The starting design is a 115-residue nanobody modelled against DNA topoisomerase IV from Flavobacteriaceae, or possibly a single domain of it. All structures and effects on binding described here are computed, and none has been tested by experiment.

Target sequence: MKKIILLFCAFAMASCYEAKHDCTDFKTGKFVSEVTINGVKKSTTSIRTDALVIETYEGKTDTATIRWVNDCEYILQKLHPKNMAEKQAISIRILTTLEKKYTFEFGIVGSDARQKGTATQIN

Starting nanobody sequence: QLQLVESGGGLVQAGGSMRLSCAASRNIYIVLMGWHRQAPGKQRELVAKIEADRTKYADSVKGRFTISRDNTKNTVYLQMNSLKVEDTAVYYCAAKDFLRDKTYWGQGTQVTVSS

Modelled complex:
Amino acid sequence: MKKIILLFCAFAMASCYEAKHDCTDFKTGKFVSEVTINGVKKSTTSIRTDALVIETYEGKTDTATIRWVNDCEYILQKLHPKNMAEKQAISIRILTTLEKKYTFEFGIVGSDARQKGTATQIN
Amino acid sequence: QLQLVESGGGLVQAGGSMRLSCAASRNIYIVLMGWHRQAPGKQRELVAKIEADRTKYADSVKGRFTISRDNTKNTVYLQMNSLKVEDTAVYYCAAKDFLRDKTYWGQGTQVTVSS
């Protein structure tokens, strides 16, 4: 058994590979996001600027303002909400990052309900 | 497809004020709007930009220049106070439409600051 080697590699990996929040790498760019709702994957393409997110879903474009509350958490507010539900702000928290990908959770601001997704930066 | 028309330039004495206007042919709220300038013999440089409610300024104009927007008139303004001779340049309005991945430029307006 290579317990001493495994223990050393585990400690070394924790020290060398401990996840840092590289969330600032994802402040702007082009993204493809995926969320699974009721077993169905939904994919959205977005353009993220310093102040806006322009999302395209099933050929339709929508725009929200973006505000970063810290390096890894941002708030979206739809610019032209079509109903009362769309007037609610959405909080997004980046959970993990790796290269051009990140995982996130999101929900209505003030709600405990959260859903998860993944995003890939495609520039 | 997006047309920009600048106005408001001219001659002004150092220490004076001037306001530039840039009228756009359509809604500009989701468009990155900016003012650039080019002095003789120099490269064009960003002066100020606005996107939604966010603004940014070149260090050389902070505290003296203010960019603002009136969405009902599709117009962006550059208020220039405490003008200096080194502010003499052609000022260009620019718009970046991220959805179309296209940048539009106005024709430019001359600002001349005399001592």

Residues are numbered sequentially along each chain, not by an antibody scheme. In the binder's CDR1, Tyr29 rests on target Leu79, and Ile30 on target Leu52 and Thr63. In CDR2, Glu51 hydrogen-bonds to target Thr49 and lies against target Ala51 and Leu52, while Arg54 hydrogen-bonds to the backbone of target Asp50 and Ile66 and touches target Ala51. In CDR3, Phe98 meets target Thr49, and Leu99 meets target Ile54 and Thr61.

Every mutation is in the binder. Each variant is made from, and compared with, the best design so far, called the incumbent.

## Variant 1

With Asp53→Arg/Lys56→Asn, the modelled interface deteriorates. Neither original CDR2 residue contacts the target steadily, and the variant cannot be placed reliably, so contacts do not explain the loss. The starting design remains the incumbent.

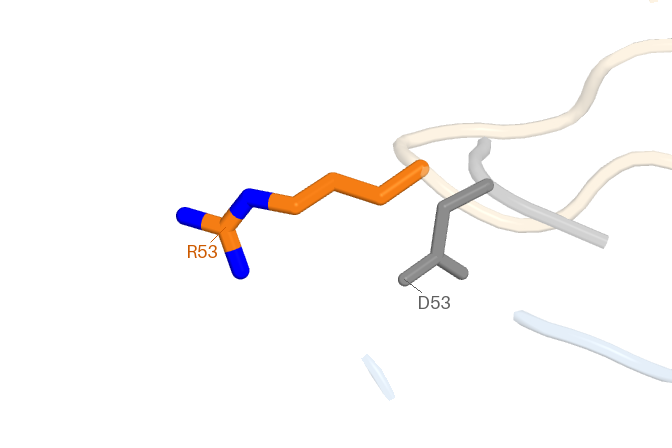
Asp53→Arg, with no target residue near enough to draw; close-ups show the old side chain in gray, the new in orange and target residues in blue. Throughout, dashed lines are the polar contacts of just the one model drawn; the discussion ignores those that don't recur across predictions.

## Variant 2

Tyr29→Met/Leu99→Met leaves predicted binding about the same and is not carried forward. Met29 touches target Leu79 as tyrosine does, and Met99 keeps target Ile54 but loses Thr61. Methionine seems a tolerable nonpolar substitute, at least in this pairing.

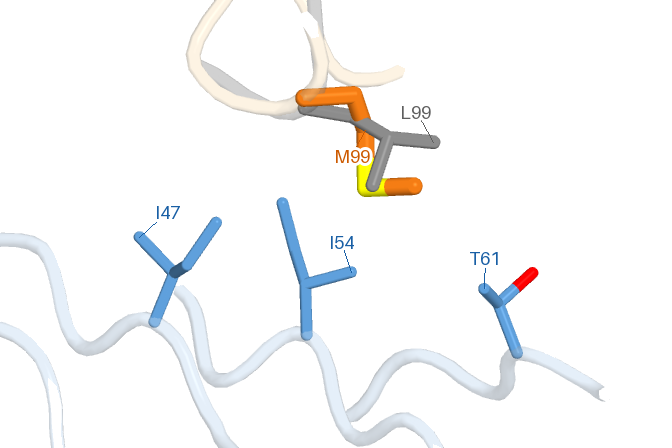
Leu99→Met beside target Ile47, Ile54 and Thr61.

## Variant 3

Ile30→Thr/Asp53→Arg is less likely to bind, by the model, and is dropped. Its binding position is uncertain. A smaller, polar threonine may cover target Leu52 and Thr63 less well than isoleucine, but Arg53, shared with variant 1, could equally be responsible.

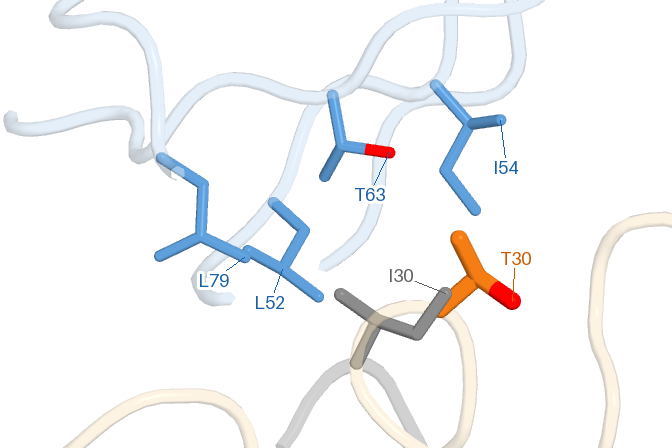
Ile30→Thr with target Leu52, Ile54, Thr63 and Leu79.

## Variant 4

The modelled interface deteriorates with Glu51→Val, so the incumbent stands. No dependable arrangement emerges, plausibly because valine's hydrocarbon side chain cannot replace the glutamate's hydrogen bond to target Thr49.

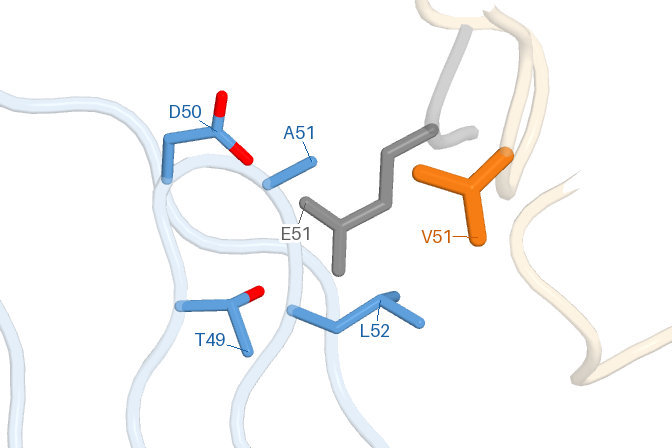
Glu51→Val beside target Thr49, Asp50, Ala51 and Leu52.

## Variant 5

Glu51→Gly lowers the predicted likelihood of binding and is set aside. Glycine removes the side chain that reaches target Thr49, Ala51 and Leu52, and may also loosen CDR2. The model no longer places the nanobody with confidence.

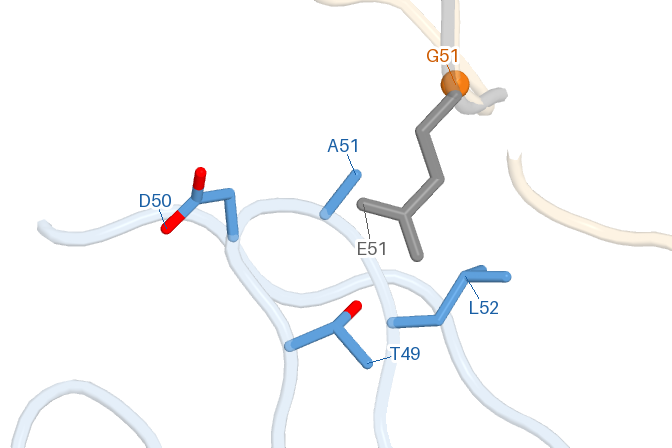
Glu51→Gly, overlaid on the incumbent's pose, with target Thr49, Asp50, Ala51 and Leu52.

## Variant 6

With Leu99→Phe, binding is less likely by the model, and leucine stays. The variant's contacts are uncertain, but a rigid aromatic ring may be too bulky for the place leucine occupies against target Ile54 and Thr61.

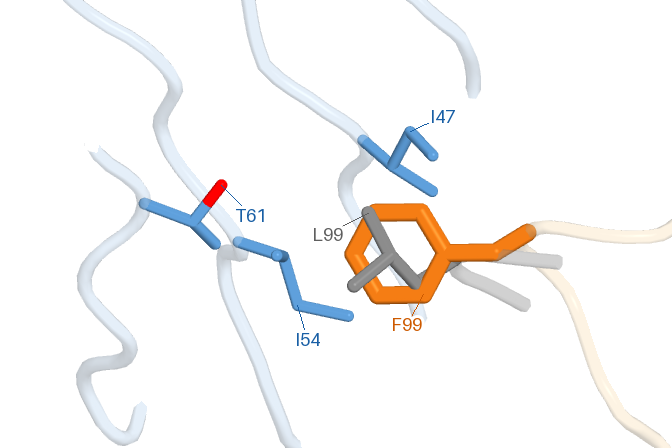
Leu99→Phe near target Ile47, Ile54 and Thr61.

## Variant 7

Glu51→Tyr makes the modelled interface deteriorate and is not kept. No convincing complex results. Tyrosine can form hydrogen bonds, but its ring probably cannot present the hydroxyl to target Thr49 where the carboxylate sits.

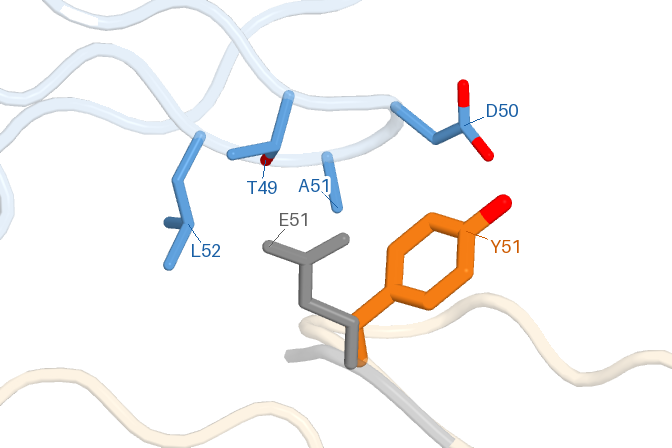
Glu51→Tyr, laid onto the incumbent's pose, beside target Thr49, Asp50, Ala51 and Leu52.

## Variant 8

The model finds Glu51→Thr/Arg54→Gln less likely to bind, leaving the incumbent in place. Both side chains become shorter and neutral, and the placement becomes unreliable. The hydrogen bonds to target Thr49 and the backbone of target Asp50 and Ile66 may be lost, though the mutations' effects cannot be separated.

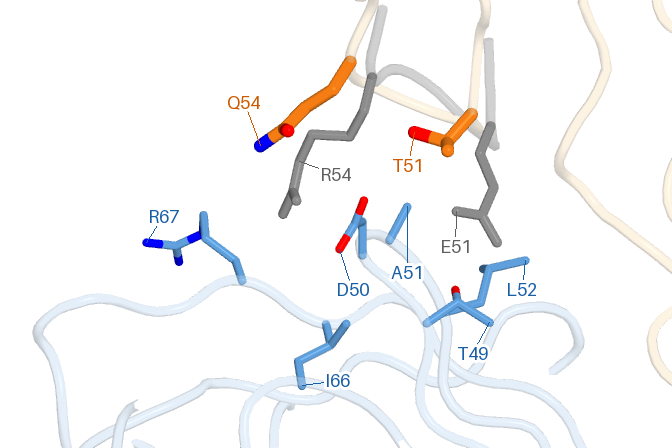
Glu51→Thr/Arg54→Gln, overlaid on the incumbent's pose, with target residues including Thr49, Asp50, Ala51 and Ile66.

## Variant 9

The modelled interface holds about level with Leu99→Val, which is not adopted. Valine retains target Ile54 and gives up Thr61, suggesting that the Thr61 contact is dispensable.

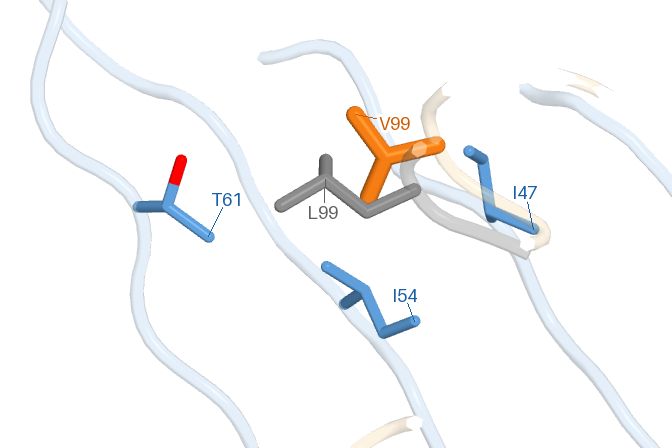
Leu99→Val with target Ile47, Ile54 and Thr61.

## Variant 10

With Ala52→Val/Leu99→Ile, the modelled interface improves, and this variant becomes the incumbent. Binder Ala52 only grazes target Ala51 and Leu52, whereas the larger valine settles against that leucine. Ile99 keeps target Ile54 and loses Thr61. The added nonpolar contact from Val52 is a plausible cause, but neither mutation is tested alone.

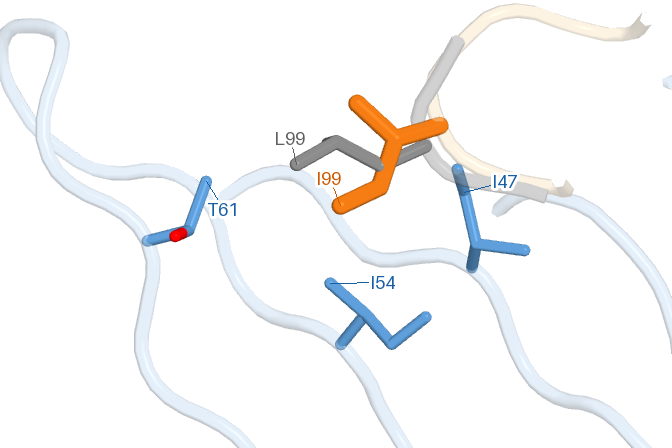
Leu99→Ile beside target Ile47, Ile54 and Thr61.

## Variant 11

Glu51→Tyr, now on the new incumbent, is far less likely to bind, by the model, and is discarded. Here the glutamate bonds to target Thr49 and touches target Ala51, while tyrosine again yields no trustworthy placement. Val52 and Ile99 apparently cannot compensate.

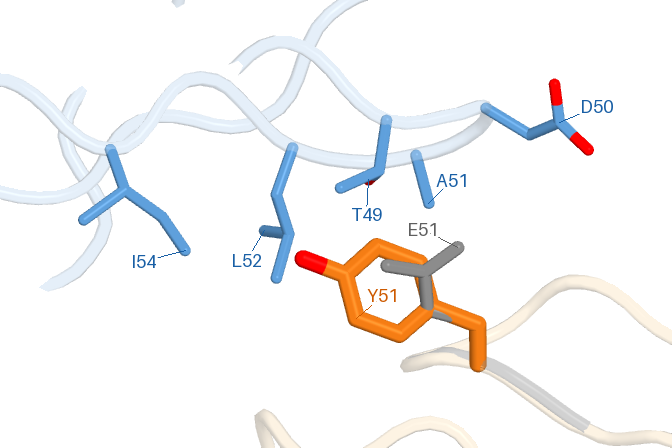
Glu51→Tyr, superposed on the incumbent's pose, with target Thr49, Asp50, Ala51, Leu52 and Ile54.

## Variant 12

Under Arg54→Thr/Ile99→Val the modelled interface deteriorates, and neither mutation is retained. The new contacts are undetermined, but threonine is probably too short to span the backbone of target Asp50 and Ile66 as arginine does. Valine's earlier tolerance at binder position 99 points toward the loss of Arg54, without isolating it.

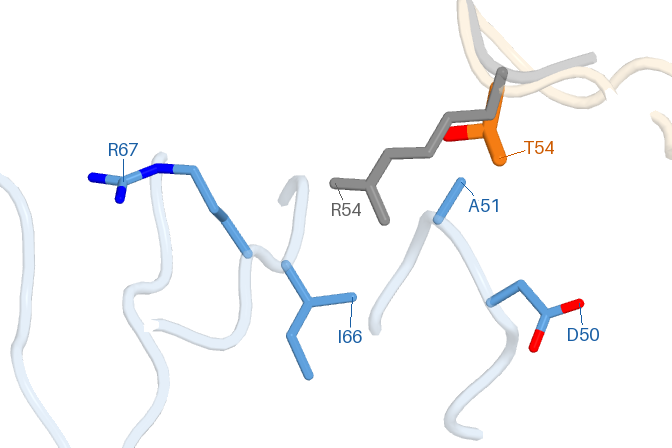
Arg54→Thr near target Asp50, Ala51, Ile66 and Arg67.

## Variant 13

Thr103→Asp makes little difference to predicted binding, and the incumbent is unchanged. Neither side chain at this CDR3 position has a lasting target contact, which fits the neutral result.

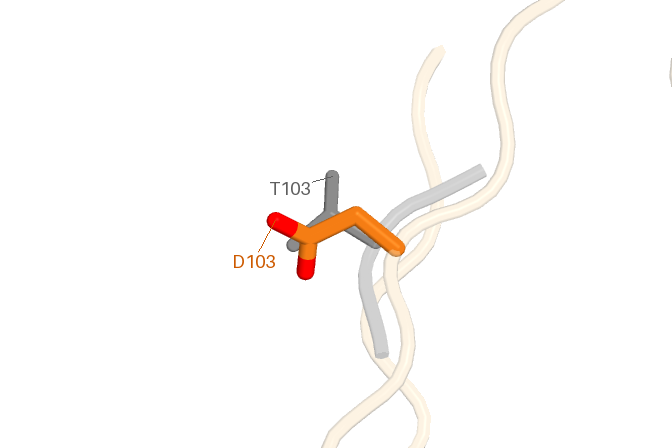
Thr103→Asp, with no target residue close enough to show.

## Variant 14

With Glu51→Lys, the modelled interface deteriorates sharply, and glutamate is kept. The nanobody has no well-defined position on the target. Lysine's ammonium group cannot accept a hydrogen bond from target Thr49, and any attraction to nearby target Asp50 appears insufficient to make up for that.

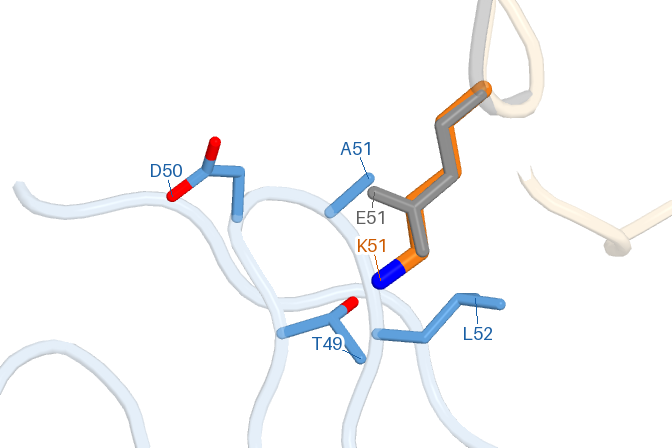
Glu51→Lys, laid onto the incumbent's pose, near target Thr49, Asp50, Ala51 and Leu52.

## Variant 15

Ile30→Met makes binding less likely in the model and is dropped. Isoleucine lies against target Leu52, whereas methionine's contacts cannot be assigned reliably. Since both are nonpolar, the compact, branched shape may be what matters.

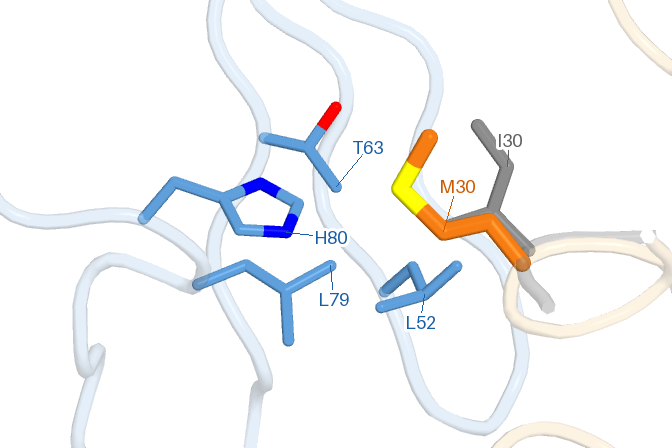
Ile30→Met with target Leu52, Thr63, Leu79 and His80.

## Variant 16

Val31→Met improves the modelled interface and joins the incumbent. Neither residue touches the target consistently, so contacts do not account for the gain. An indirect effect on the shape of CDR1 is possible.

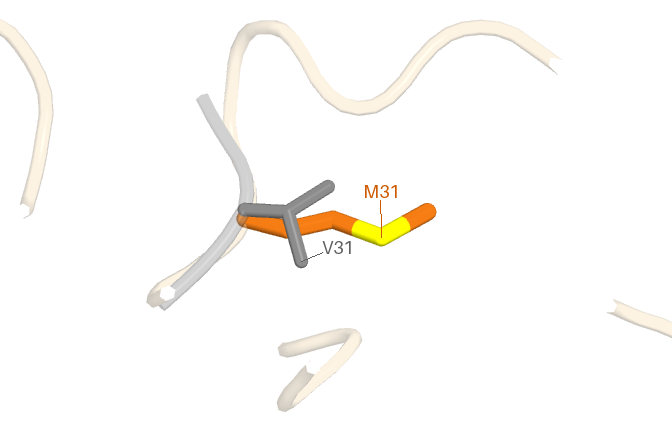
Val31→Met, with no target residue within drawing range.

## Variant 17

Tyr29→Glu is far more likely to bind, by the model, and becomes the incumbent. In the preceding design, tyrosine lies against target Leu79 and His80. Glutamate preserves that contact and adds a hydrogen bond to His80, a good partner for a carboxylate. Binder Ile30 also regains target Thr63, and binder Phe98 reaches target Ile54, suggesting a closer fit beyond the mutated site.

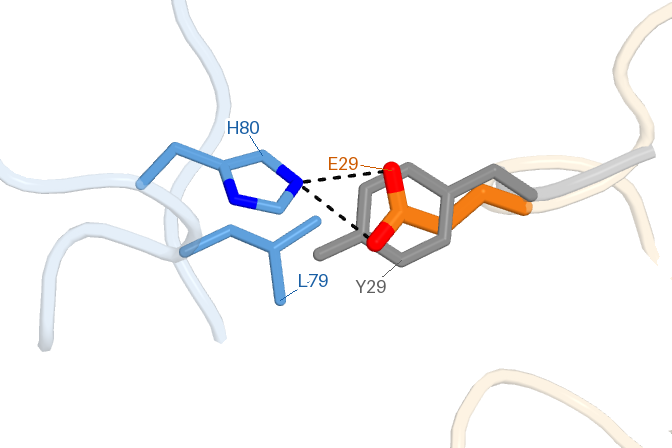
Tyr29→Glu beside target Leu79 and His80.

## The final design and the target's preferences

The best design overall carries Tyr29→Glu/Val31→Met/Ala52→Val/Leu99→Ile. Its interface is predicted with confidence, and by the model it is far more likely to bind than the starting design.

Final nanobody sequence: QLQLVESGGGLVQAGGSMRLSCAASRNIEIMLMGWHRQAPGKQRELVAKIEVDRTKYADSVKGRFTISRDNTKNTVYLQMNSLKVEDTAVYYCAAKDFIRDKTYWGQGTQVTVSS

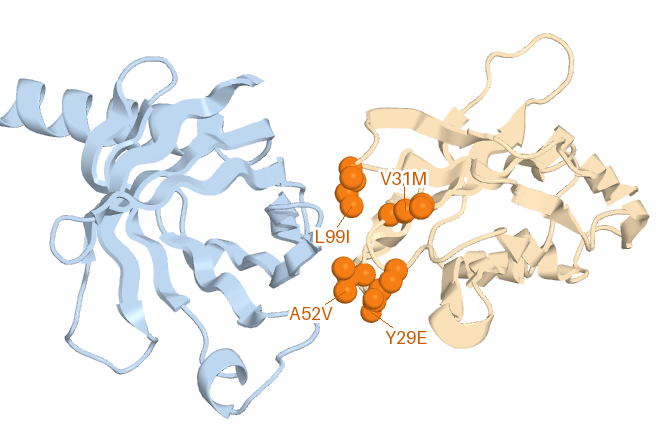
The final complex, with the target in pale blue, the binder in pale orange and side chains that differ from the start as orange spheres.

The predictions favor hydrogen bonds around a largely nonpolar patch on the target's strands. At binder position 29, they favor a glutamate that bonds to target His80 while still covering Leu79. At binder position 51, glutamate bonded to target Thr49 outperforms every replacement tried, despite the like charge of target Asp50 nearby. Binder Arg54 supplies a long hydrogen-bond donor to the target backbone, although it is only ever replaced alongside another mutation.

On the patch itself, the model favors branched aliphatic side chains, with binder Ile30 and Val52 against target Leu52, and binder Ile99 against target Ile54. Position 99 also appears to tolerate leucine, valine and methionine. Binder Phe98, never varied, covers target Thr49 and Ile54, and binder Met31 is favored without a steady contact.

The predictions argue against replacing binder Glu51, and against phenylalanine at 99 or methionine at 30. Less certainly, since the evidence comes from paired mutations, they also disfavor shortening Arg54, threonine at 30 and arginine at 53.